Researcher: The target is a bacterial antitoxin, the kind of protein that neutralises a partner toxin inside the cell. Its sequence, possibly one domain of the whole, is: MALSDKEFNDIIEKFSKLCRKSFSETLRDLCSEAGIEFKLILSGPEKKEILKVLLKKDEFSDLLEDDTKKKIMEWLESKRGGRKKRESD
The binder is an antibody Fv with two chains, VH and VL, and each chain is numbered straight through from its first residue. The starting design is: VH: EVQLVESGGGLVQPGGSLRLSCAASGFDVDDFNIHWVRQAPGKGLEWVASISDGGGSTSYADSVKGRFTISADTSKNTAYLQMNSLRAEDTAVYYCARGPTIYTDDGSYGYLMEYWGQGTLVTVSS VL: DIQMTQSPSSLSASVGDRVTITCRASQSISDFLAWYQQKPGKAPKLLIYSADKLQSGVPSRFSGSRSGTDFTLTISSLQPEDFATYYCQQHTSNPPYTFGQGTKVEIK

In silico complex, binder last:
């Protein structure tokens, strides 16, 4: 099951505070790192690519609750999100 | 080519049930938010139900809460509106629509209804 | 619930006229206001989102603006294909995603 938009928003906000950046600056940087065009209009695949980038950031990933990480990983492994093997990408 | 095609409408007696389908092509139904909006003959648009991308959340208008259920089936690339305990006031053309989530600079968010199907008519009458 | 009050209910205009339709939200919705066009027997078509953003493929004669909780759709030079009914809609994250009652634009 995917994250709700509230859950996705809360994750981006938490990271923005860690980075001392605005929500939009944070999203711009994450889109750039994910190799997608920066925009504030997102579909499921774009949200997934952003979350992939976030989970690779050890400092931030360690701040996420285990249940949240599990939910993200389950969503990223969905048929439509392209399979991610346990090995690092 | 993005397309949404509604089906399953028809004539039904009060208290009856129908399941509407919204068949998606040109995109995966799970990737976008899906909305049902209805329009009674000669009247304006009324939002009915929404399901967020990946099924993360659902919402319903008060007038249909407890009677209607929105869902999506990725294997058939189709969204559904299960309508139970139908009433005369449910008579309308039912549209499905898809759209993304939009965010603002301050982290507020909302939903767009970018693409719409052509609708399917539901008539609830004795 | 957020109420969307749209005015006028209908208007008559000639090709070439500047047409203005207004919509008021009962509480703050930030910029989350969309405008739709609907022709008889057809599905609505998104014109404007986020108060003033033009949807792809929509002619530049359509524009939107916001002042507080008051929103305006403007058609700078009305064309024959613009005779239709127009709806505003709040598109915040807070359901119900309420539409205005519509404004019918007719040939004068």
């Amino acid at each position: 099951m995917a994250l709700s938009d509230k859950e996705f928003n809360d994750i981006i906000e938490k990271f923005s505070k860690l980075c001392r950046k605005s929500f939009s600056e944070t999203l711009r940087d994450l889109c750039s790192e994910a190799g997608i065009e920066f925009k504030l209009i997102l579909s499921g695949p774009e949200k997934k690519e952003i979350l992939k980038v976030l989970l690779k950031k050890d400092e931030f990933s360690d701040l996420l609750e285990d249940d949240t990480k599990k939910k993200i990983m389950e969503w990223l492994e969905s048929k439509r999100g392209g399979r991610k093997k346990r090995e690092s990408d | 080519e993005v397309q949404l095609v509604e089906s399953g409408g028809g004539l039904v007696q009060p208290g009856g049930s129908l399941r509407l389908s919204c068949a998606a092509s040109g995109f995966d139904v799970d990737d976008f938010n899906i909305h049902w909006v209805r329009q009674a003959p000669g009247k304006g648009l009324e939002w009915v139900a929404s399901i967020s991308d990946g099924g993360g959340s659902t919402s319903y208008a008060d007038s249909v809460k407890g009677r209607f259920t929105i869902s999506a089936d990725t294997s058939k690339n189709t969204a559904y509106l299960q309508m139970n305990s139908l009433r005369a006031e449910d008579t309308a053309v039912y549209y499905c629509a898809r759209g993304p989530t939009i965010y603002t600079d301050d982290g507020s968010y909302g939903y767009l209804m970018e693409y719409w199907g052509q609708g399917t008519l539901v008539t609830v009458s004795s | 619930d957020i109420q969307m009050t749209q005015s006028p209910s209908s208007l008559s205009a000639s090709v070439g006229d500047r047409v203005t339709i207004t919509c008021r939200a009962s509480q703050s919705i930030s910029d989350f206001l969309a405008w739709y066009q609907q022709k008889p027997g057809k599905a609505p078509k998104l014109l404007i989102y986020s108060a003033d953003k033009l949807q792809s493929g929509v002619p530049s004669r359509f524009s939107g603006s916001r002042s507080g909780t008051d929103f305006t759709l403007t058609i700078s030079s009305l064309q024959p294909e613009d005779f239709a009914t127009y709806y505003c809609q709040q598109h915040t994250s807070n359901p119900p995603y309420t539409f205005g009652q519509g404004t019918k634009v007719e040939i004068k």
Which part of the target does it face?

Modeller: A surface of mixed character. The target offers a greasy patch around F8, F23, L40, I41 and L42, an acidic spot at D5, and basic residues at K47 and R80. In the starting model, the long CDR-H3 loop of VH covers the greasy patch and D5, while CDR-H1 and CDR-H2 lie towards G44, K47 and R80. VL adds little beyond Y49 against I41. All of this is computed: the structures and the verdicts on binding are predictions, and no experiment stands behind them.

Researcher: Take G55F+G107Y+Y109K in VH, one mutation in CDR-H2 and two in CDR-H3. Is it true, as my colleague thinks, that this variant binds more poorly than the starting design?

Modeller: Yes, the prediction agrees with your colleague, and the drop is large. Y109 had been lying against the target's D5, K6 and N9, and the backbone of G107 had been hydrogen-bonded to N9. The variant has no reliable modelled pose, so its own contacts are unknown. Bulky rings replacing two glycines may simply not fit. The start remains the best design so far.

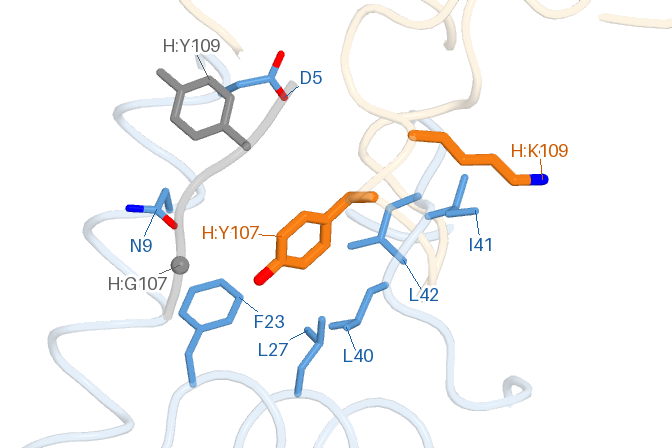
VH G107Y and Y109K, old side chains gray and new ones orange, with target residues including D5, N9 and F23 in blue. In every panel, a dashed line is a polar contact in that particular model; only those that persist from model to model count as bonds in the text.

Researcher: Consider F32D+P100L+D105E, with F32 in CDR-H1 and the other two in CDR-H3. Does it raise, lower or preserve binding?

Modeller: It is predicted to preserve it. D32 still touches the target's S43 and adds a hydrogen bond to the backbone of G44. L100 keeps I41 and adds S43, and E105 holds S24 just as D105 did. Elsewhere D28 loses its salt bridge with R80, while D31 gains one with K48. These gains and losses probably offset each other. The start is kept.

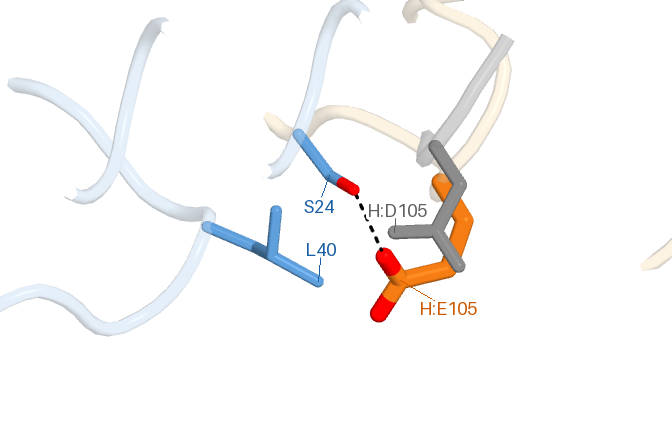
VH D105E beside the target's S24 and L40.

Researcher: How does F32D+Y111R change affinity for the target? Y111 is in CDR-H3, next to the target's D5.

Modeller: It probably lowers it a great deal. Y111 had packed on D5 and hydrogen-bonded to it, and F32 had packed on S43. The model finds no trustworthy placement for the pair. Arginine's charge should suit D5, so charge alone doesn't explain the result. Neither mutation is carried forward.

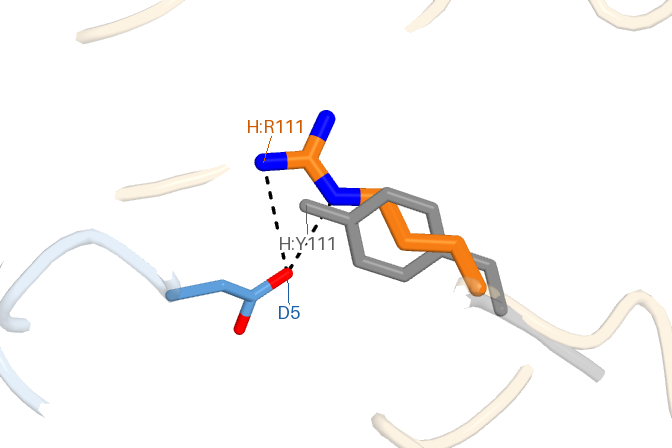
VH Y111R, from the step that pairs it with F32D, facing the target's D5.

Researcher: Then Y111R alone, on the starting design. Does it compromise recognition of the target?

Modeller: Yes, severely, according to the prediction. This step isolates the mutation, so in this background Y111R is harmful without any help from F32D. The tyrosine's contacts with D5 are no longer modelled with confidence, and nothing in the contacts says why an arginine can't replace them. The start stands.

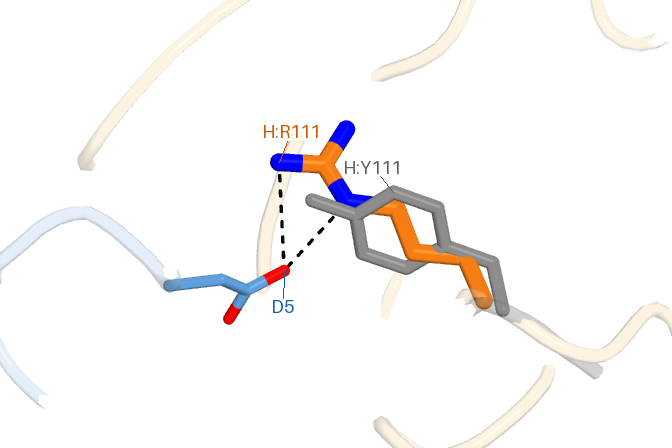
VH Y111R as a single mutation, with the target's D5.

Researcher: Is it true, as my colleague thinks, that F32D+D105E binds more poorly than the best design so far?

Modeller: No, binding is predicted to be comparable. D32 now only grazes S43, but E105 keeps its hold on S24 and adds a hydrogen bond between the two backbones. T74 drops R80, and Y103 drops its hydrogen bond to D5. Aspartate and glutamate carry the same charge, which may be why position 105 accepts either. The start is still the reference.

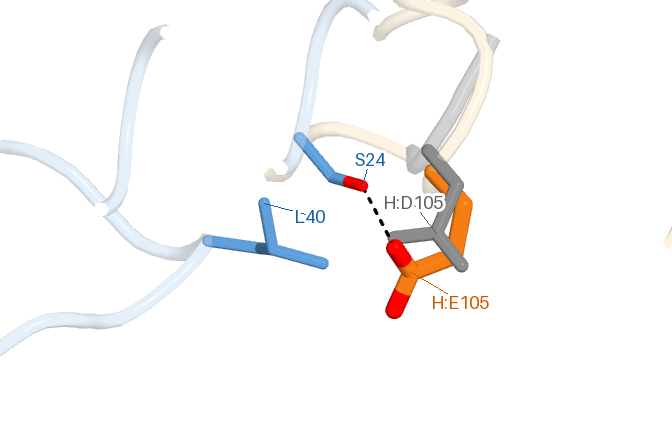
VH D105E, from the step that pairs it with F32D, near the target's S24 and L40.

Researcher: Consider D28E+D31Y+D53Q, two mutations in CDR-H1 and one in CDR-H2. Does it raise, lower or preserve binding?

Modeller: It lowers it, by a large predicted margin. D28 and D31 had both formed salt bridges with the target's R80, and D53 had one with K47, despite sitting near the like-charged D5. No confident pose replaces them. Removing two acids from a basic stretch of the target is a plausible cause, but the step can't say which mutation matters. None is kept.

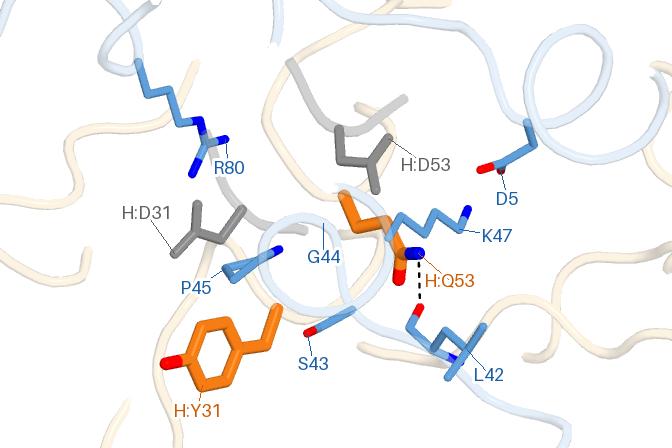
VH D31Y and D53Q, with target residues including D5, G44, K47 and R80.

Researcher: How does P100L+Y111R, both in CDR-H3, change affinity?

Modeller: It probably lowers it sharply. P100 had packed on the target's I41 and Y111 on D5, and neither new side chain can be placed with confidence. Y111R does the same damage alone in this background, so the result says little about P100L. The start stays in place.

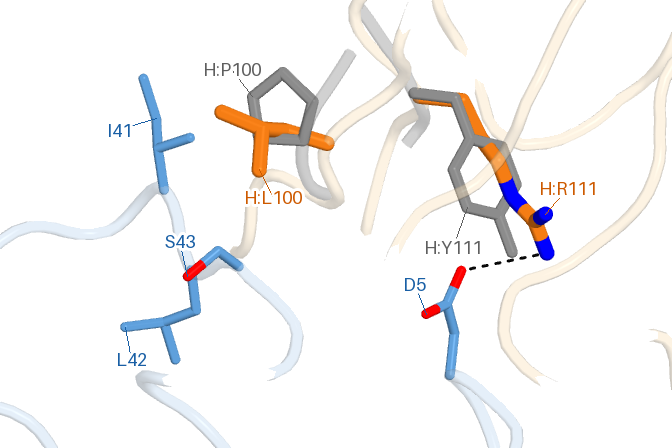
VH P100L and Y111R, with the target's D5, I41, L42 and S43.

Researcher: Now F32D+I102S+D105E, which adds a CDR-H3 serine to a pair already seen. Does it compromise recognition?

Modeller: No, recognition is predicted to improve, and all three mutations are carried forward. E105 still holds S24. S102 only brushes L40 and I41, where I102 had packed on I41. F32D+D105E without I102S came out level with the start, so the serine appears to make the difference. The contacts don't show how: the pose shifts, and several contacts are lost, including the salt bridge from D28 to R80.

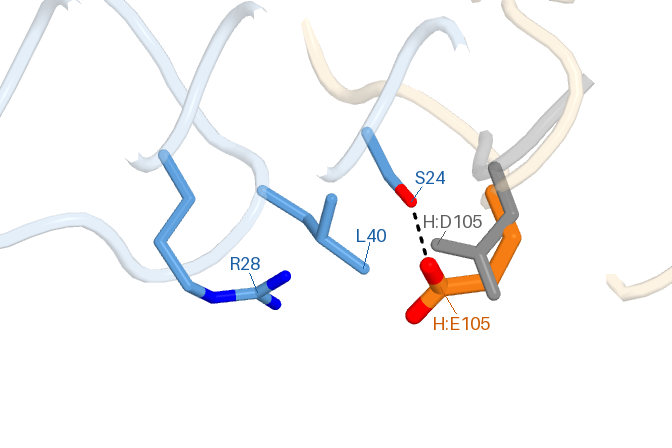
VH D105E, from the step that also carries F32D and I102S, with the target's S24, R28 and L40.

Researcher: On that new design, is it true, as my colleague thinks, that T101F+Y103W+G107L, all in CDR-H3, binds more poorly?

Modeller: Yes, far more poorly by prediction. T101 had hydrogen-bonded to both D5 and K47, and Y103 had sat among F8, F23, L27 and L42. The variant's pose is too uncertain to read. Phenylalanine can't make the side-chain hydrogen bonds that threonine can, which may be part of the loss. The best design so far is unchanged.

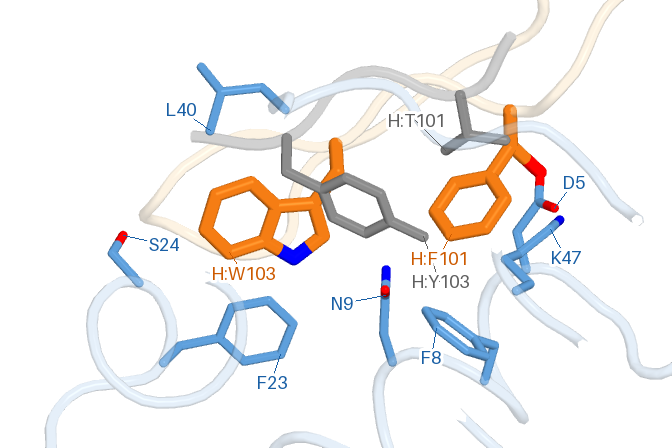
VH T101F and Y103W, with target residues including D5, F8, F23 and K47.

Researcher: Consider D31P+T101E+Y109F, one mutation in CDR-H1 and two in CDR-H3. Does it raise, lower or preserve binding?

Modeller: It is predicted to lower it, and by a lot. D31 had paired backbone to backbone with G44, T101 had bridged D5 and K47, and Y109 had packed on D5 and N9. None of these can be traced reliably in the variant. Glutamate at 101 would bring a negative charge close to the negative D5, a likely problem, though the three mutations can't be separated. All are dropped.

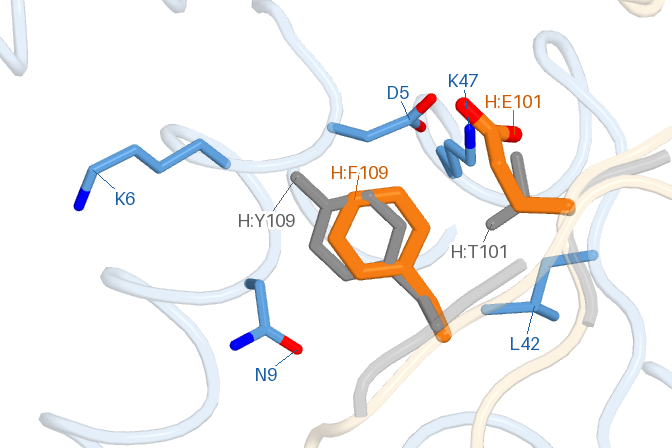
VH T101E and Y109F, with the target's D5, K6, N9, L42 and K47.

Researcher: How does S102M+Y109I change affinity? It puts a larger, greasy side chain where the serine now sits.

Modeller: It probably lowers it greatly. S102 had barely met L40 and I41, while Y109 had packed on D5 and N9. The variant has no dependable pose. Isoleucine gives up tyrosine's ring and its polar group beside two polar residues, which may hurt, but methionine could share the blame. The serine and tyrosine stay.

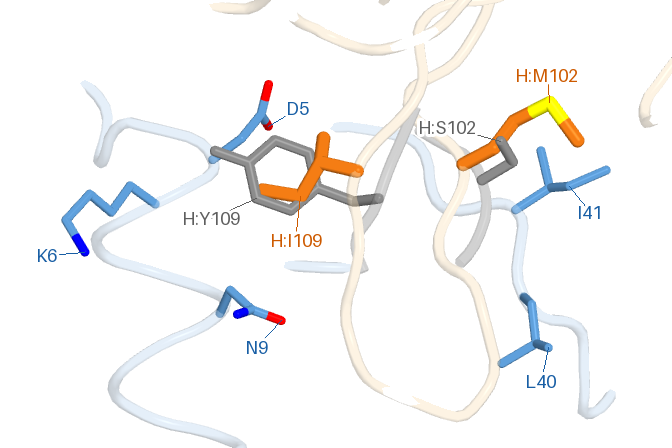
VH S102M and Y109I, with the target's D5, K6, N9, L40 and I41.

Researcher: Does Y103W+Y109L compromise recognition of the target?

Modeller: Yes, badly, in the prediction. Yet the modelled contacts look sound: W103 keeps the greasy pocket and the backbone pairing with L40, and even adds a hydrogen bond to N9, while L109 still packs on D5 and N9. The contacts therefore don't explain the fall, and they don't say which mutation causes it. Neither is adopted.

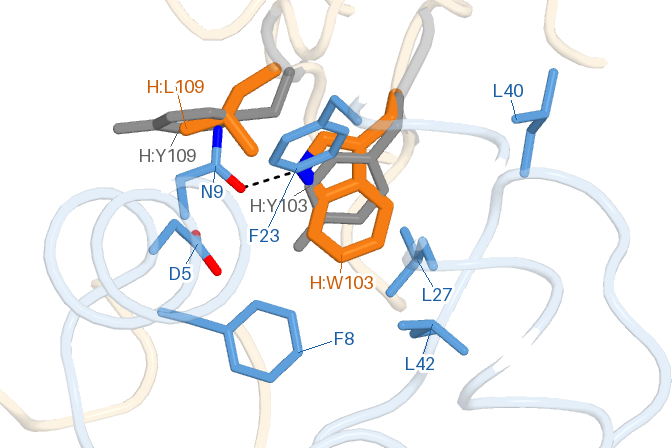
VH Y103W and Y109L, with target residues including D5, N9, F23, L40 and L42.

Researcher: Is it true, as my colleague thinks, that D28A+T104F, in CDR-H1 and CDR-H3, binds more poorly than the best design so far?

Modeller: Yes, the prediction is plainly worse, though not a collapse. D28 had packed on the target's G81, and T104 had touched F23 and L40 lightly. Neither A28 nor F104 keeps a steady contact. Alanine also removes a negative charge near a basic part of the target, a possible cost. The backbone of G107 gains a hydrogen bond to N9, evidently not enough to compensate. The design is unchanged.

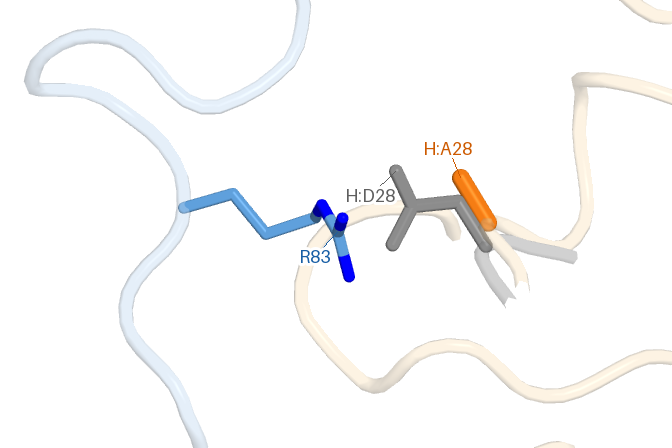
VH D28A, with the target's R83.

Researcher: Consider Y111R once more, now alone on the improved background. Does it raise, lower or preserve binding?

Modeller: This time it is predicted to preserve it. R111 forms a salt bridge with D5 where Y111 had a hydrogen bond, a fair exchange between opposite charges. The same mutation was very harmful on the starting design, so its effect depends on the surrounding residues. As it brings no gain, Y111 stays.

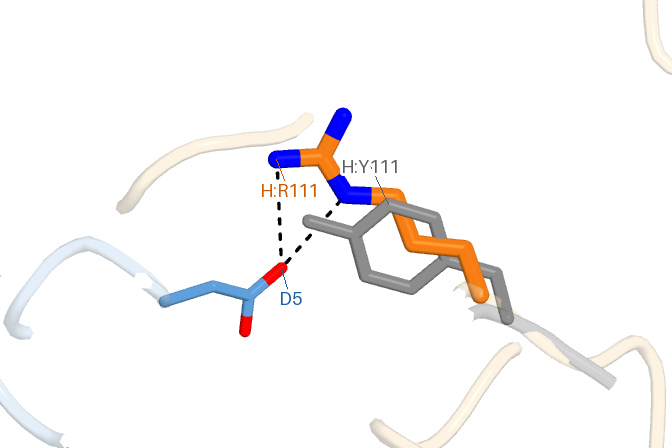
VH Y111R on the improved background, with the target's D5.

Researcher: How does M113I change affinity? M113 is near the end of CDR-H3 and has no steady contact with the target.

Modeller: It probably raises it, and the mutation is carried forward. I113 doesn't touch the target either. The visible change is at Y103, which gains a hydrogen bond to N9 and packs on N9 and F38. The benefit is presumably indirect, perhaps through the loop's own packing.

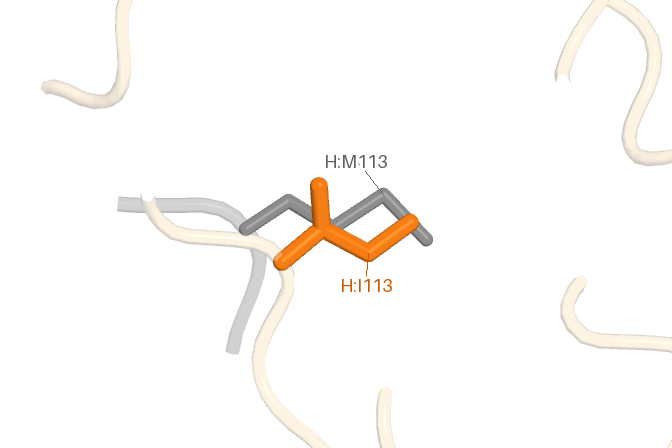
VH M113I, which has no target residue close by.

Researcher: Does T101R+G107V, both in CDR-H3, compromise recognition?

Modeller: Yes, the predicted loss is large. T101 had been bonded to D5 and K47, and G107 had only brushed F23. The model can't settle the variant. Arginine at 101 would set a positive charge near the positive K47, a probable difficulty, though valine at 107 may contribute. Both original residues remain.

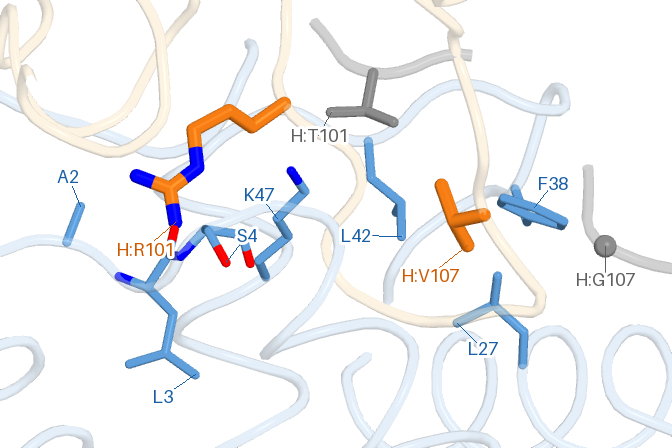
VH T101R and G107V, with target residues including A2, L27, F38, L42 and K47.

Researcher: Is it true, as my colleague thinks, that D53Q+P100L, in CDR-H2 and CDR-H3, binds more poorly than the best design so far?

Modeller: No, it is predicted to bind more strongly, and both mutations are kept. D53 had packed on S4 with the like-charged D5 nearby. Q53 packs on A2 and hydrogen-bonds to K47 and to the backbone of L3. L100 trades I41 for S43 and keeps L42. Losing the repulsion from D5 probably helps, but the two mutations aren't separated.

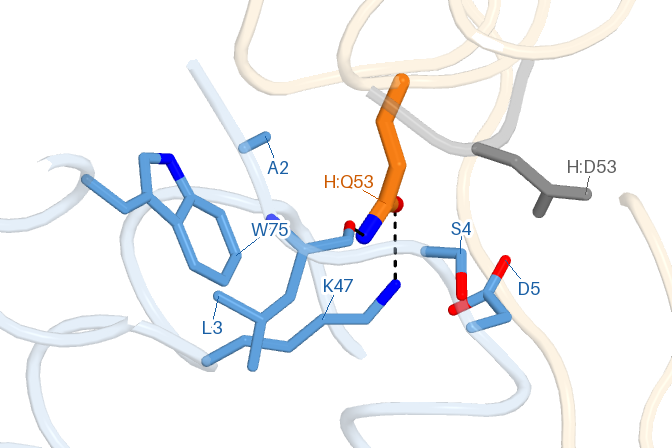
VH D53Q, with the target's A2, L3, S4, D5, K47 and W75.

Researcher: Consider D31L+G54N+L100F, one mutation in each heavy-chain loop. Does it raise, lower or preserve binding?

Modeller: It is predicted to lower it severely. D31 had a salt bridge with K48 and a hydrogen bond to W75, and L31 has neither, only packing on P45, R80 and G81. N54 packs on A2, and F100 on I41 and S43. Swapping an acid for a greasy side chain near K48 is the likeliest fault, though the other two could add to it. None is kept.

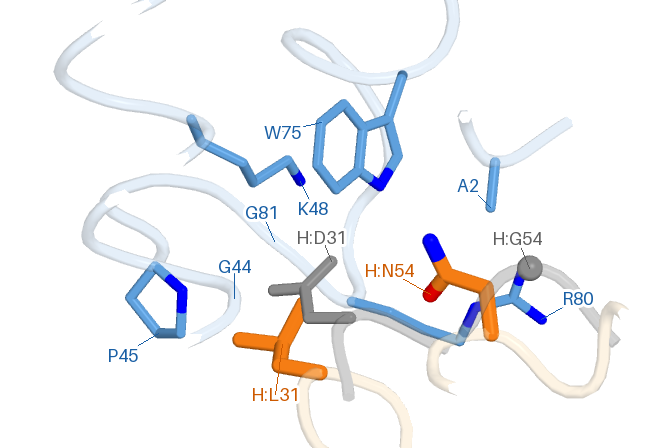
VH D31L and G54N, with target residues including A2, G44, K48 and W75.

Researcher: Which design is the best overall, then?

Modeller: The one carrying F32D, I102S, D105E, M113I, D53Q and P100L, all in VH. It is predicted to bind far better than the start. Its sequence is: VH: EVQLVESGGGLVQPGGSLRLSCAASGFDVDDDNIHWVRQAPGKGLEWVASISQGGGSTSYADSVKGRFTISADTSKNTAYLQMNSLRAEDTAVYYCARGLTSYTEDGSYGYLIEYWGQGTLVTVSS VL: DIQMTQSPSSLSASVGDRVTITCRASQSISDFLAWYQQKPGKAPKLLIYSADKLQSGVPSRFSGSRSGTDFTLTISSLQPEDFATYYCQQHTSNPPYTFGQGTKVEIK

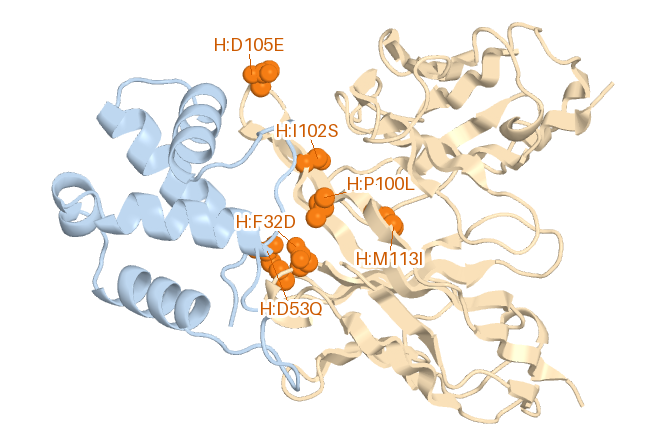
The whole final complex, target pale blue and binder pale orange, with the side chains that differ from the start as orange spheres.

Researcher: What does this target want from a binder?

Modeller: The predictions favor a CDR-H3 that brings an aromatic side chain to the greasy patch and small or polar ones around it. Y103 fills the patch among F23, L27, F38 and L42; tryptophan there was tried only alongside other mutations, and both variants fell far. At 101, between D5 and K47, a small, uncharged, polar threonine is favored: phenylalanine, glutamate and arginine all failed, though always in company. At 105, an acid suits S24, and in the final model E105 also reaches R28.

Tyrosine looks best at 109 and glycine at 107, since every replacement belonged to a failed combination. Serine at 102 is favored over isoleucine, for reasons the contacts don't reveal. Position 111 depends on its background.

In CDR-H1, keep the acid at 31 for K48 and W75; tyrosine, proline and leucine all came with large losses, again in company. In CDR-H2, a neutral, polar glutamine at 53 seems to suit the space between D5 and K47, though its gain came together with P100L. Above all, avoid bulk at 107, charge at 101 and the loss of the acid at 31.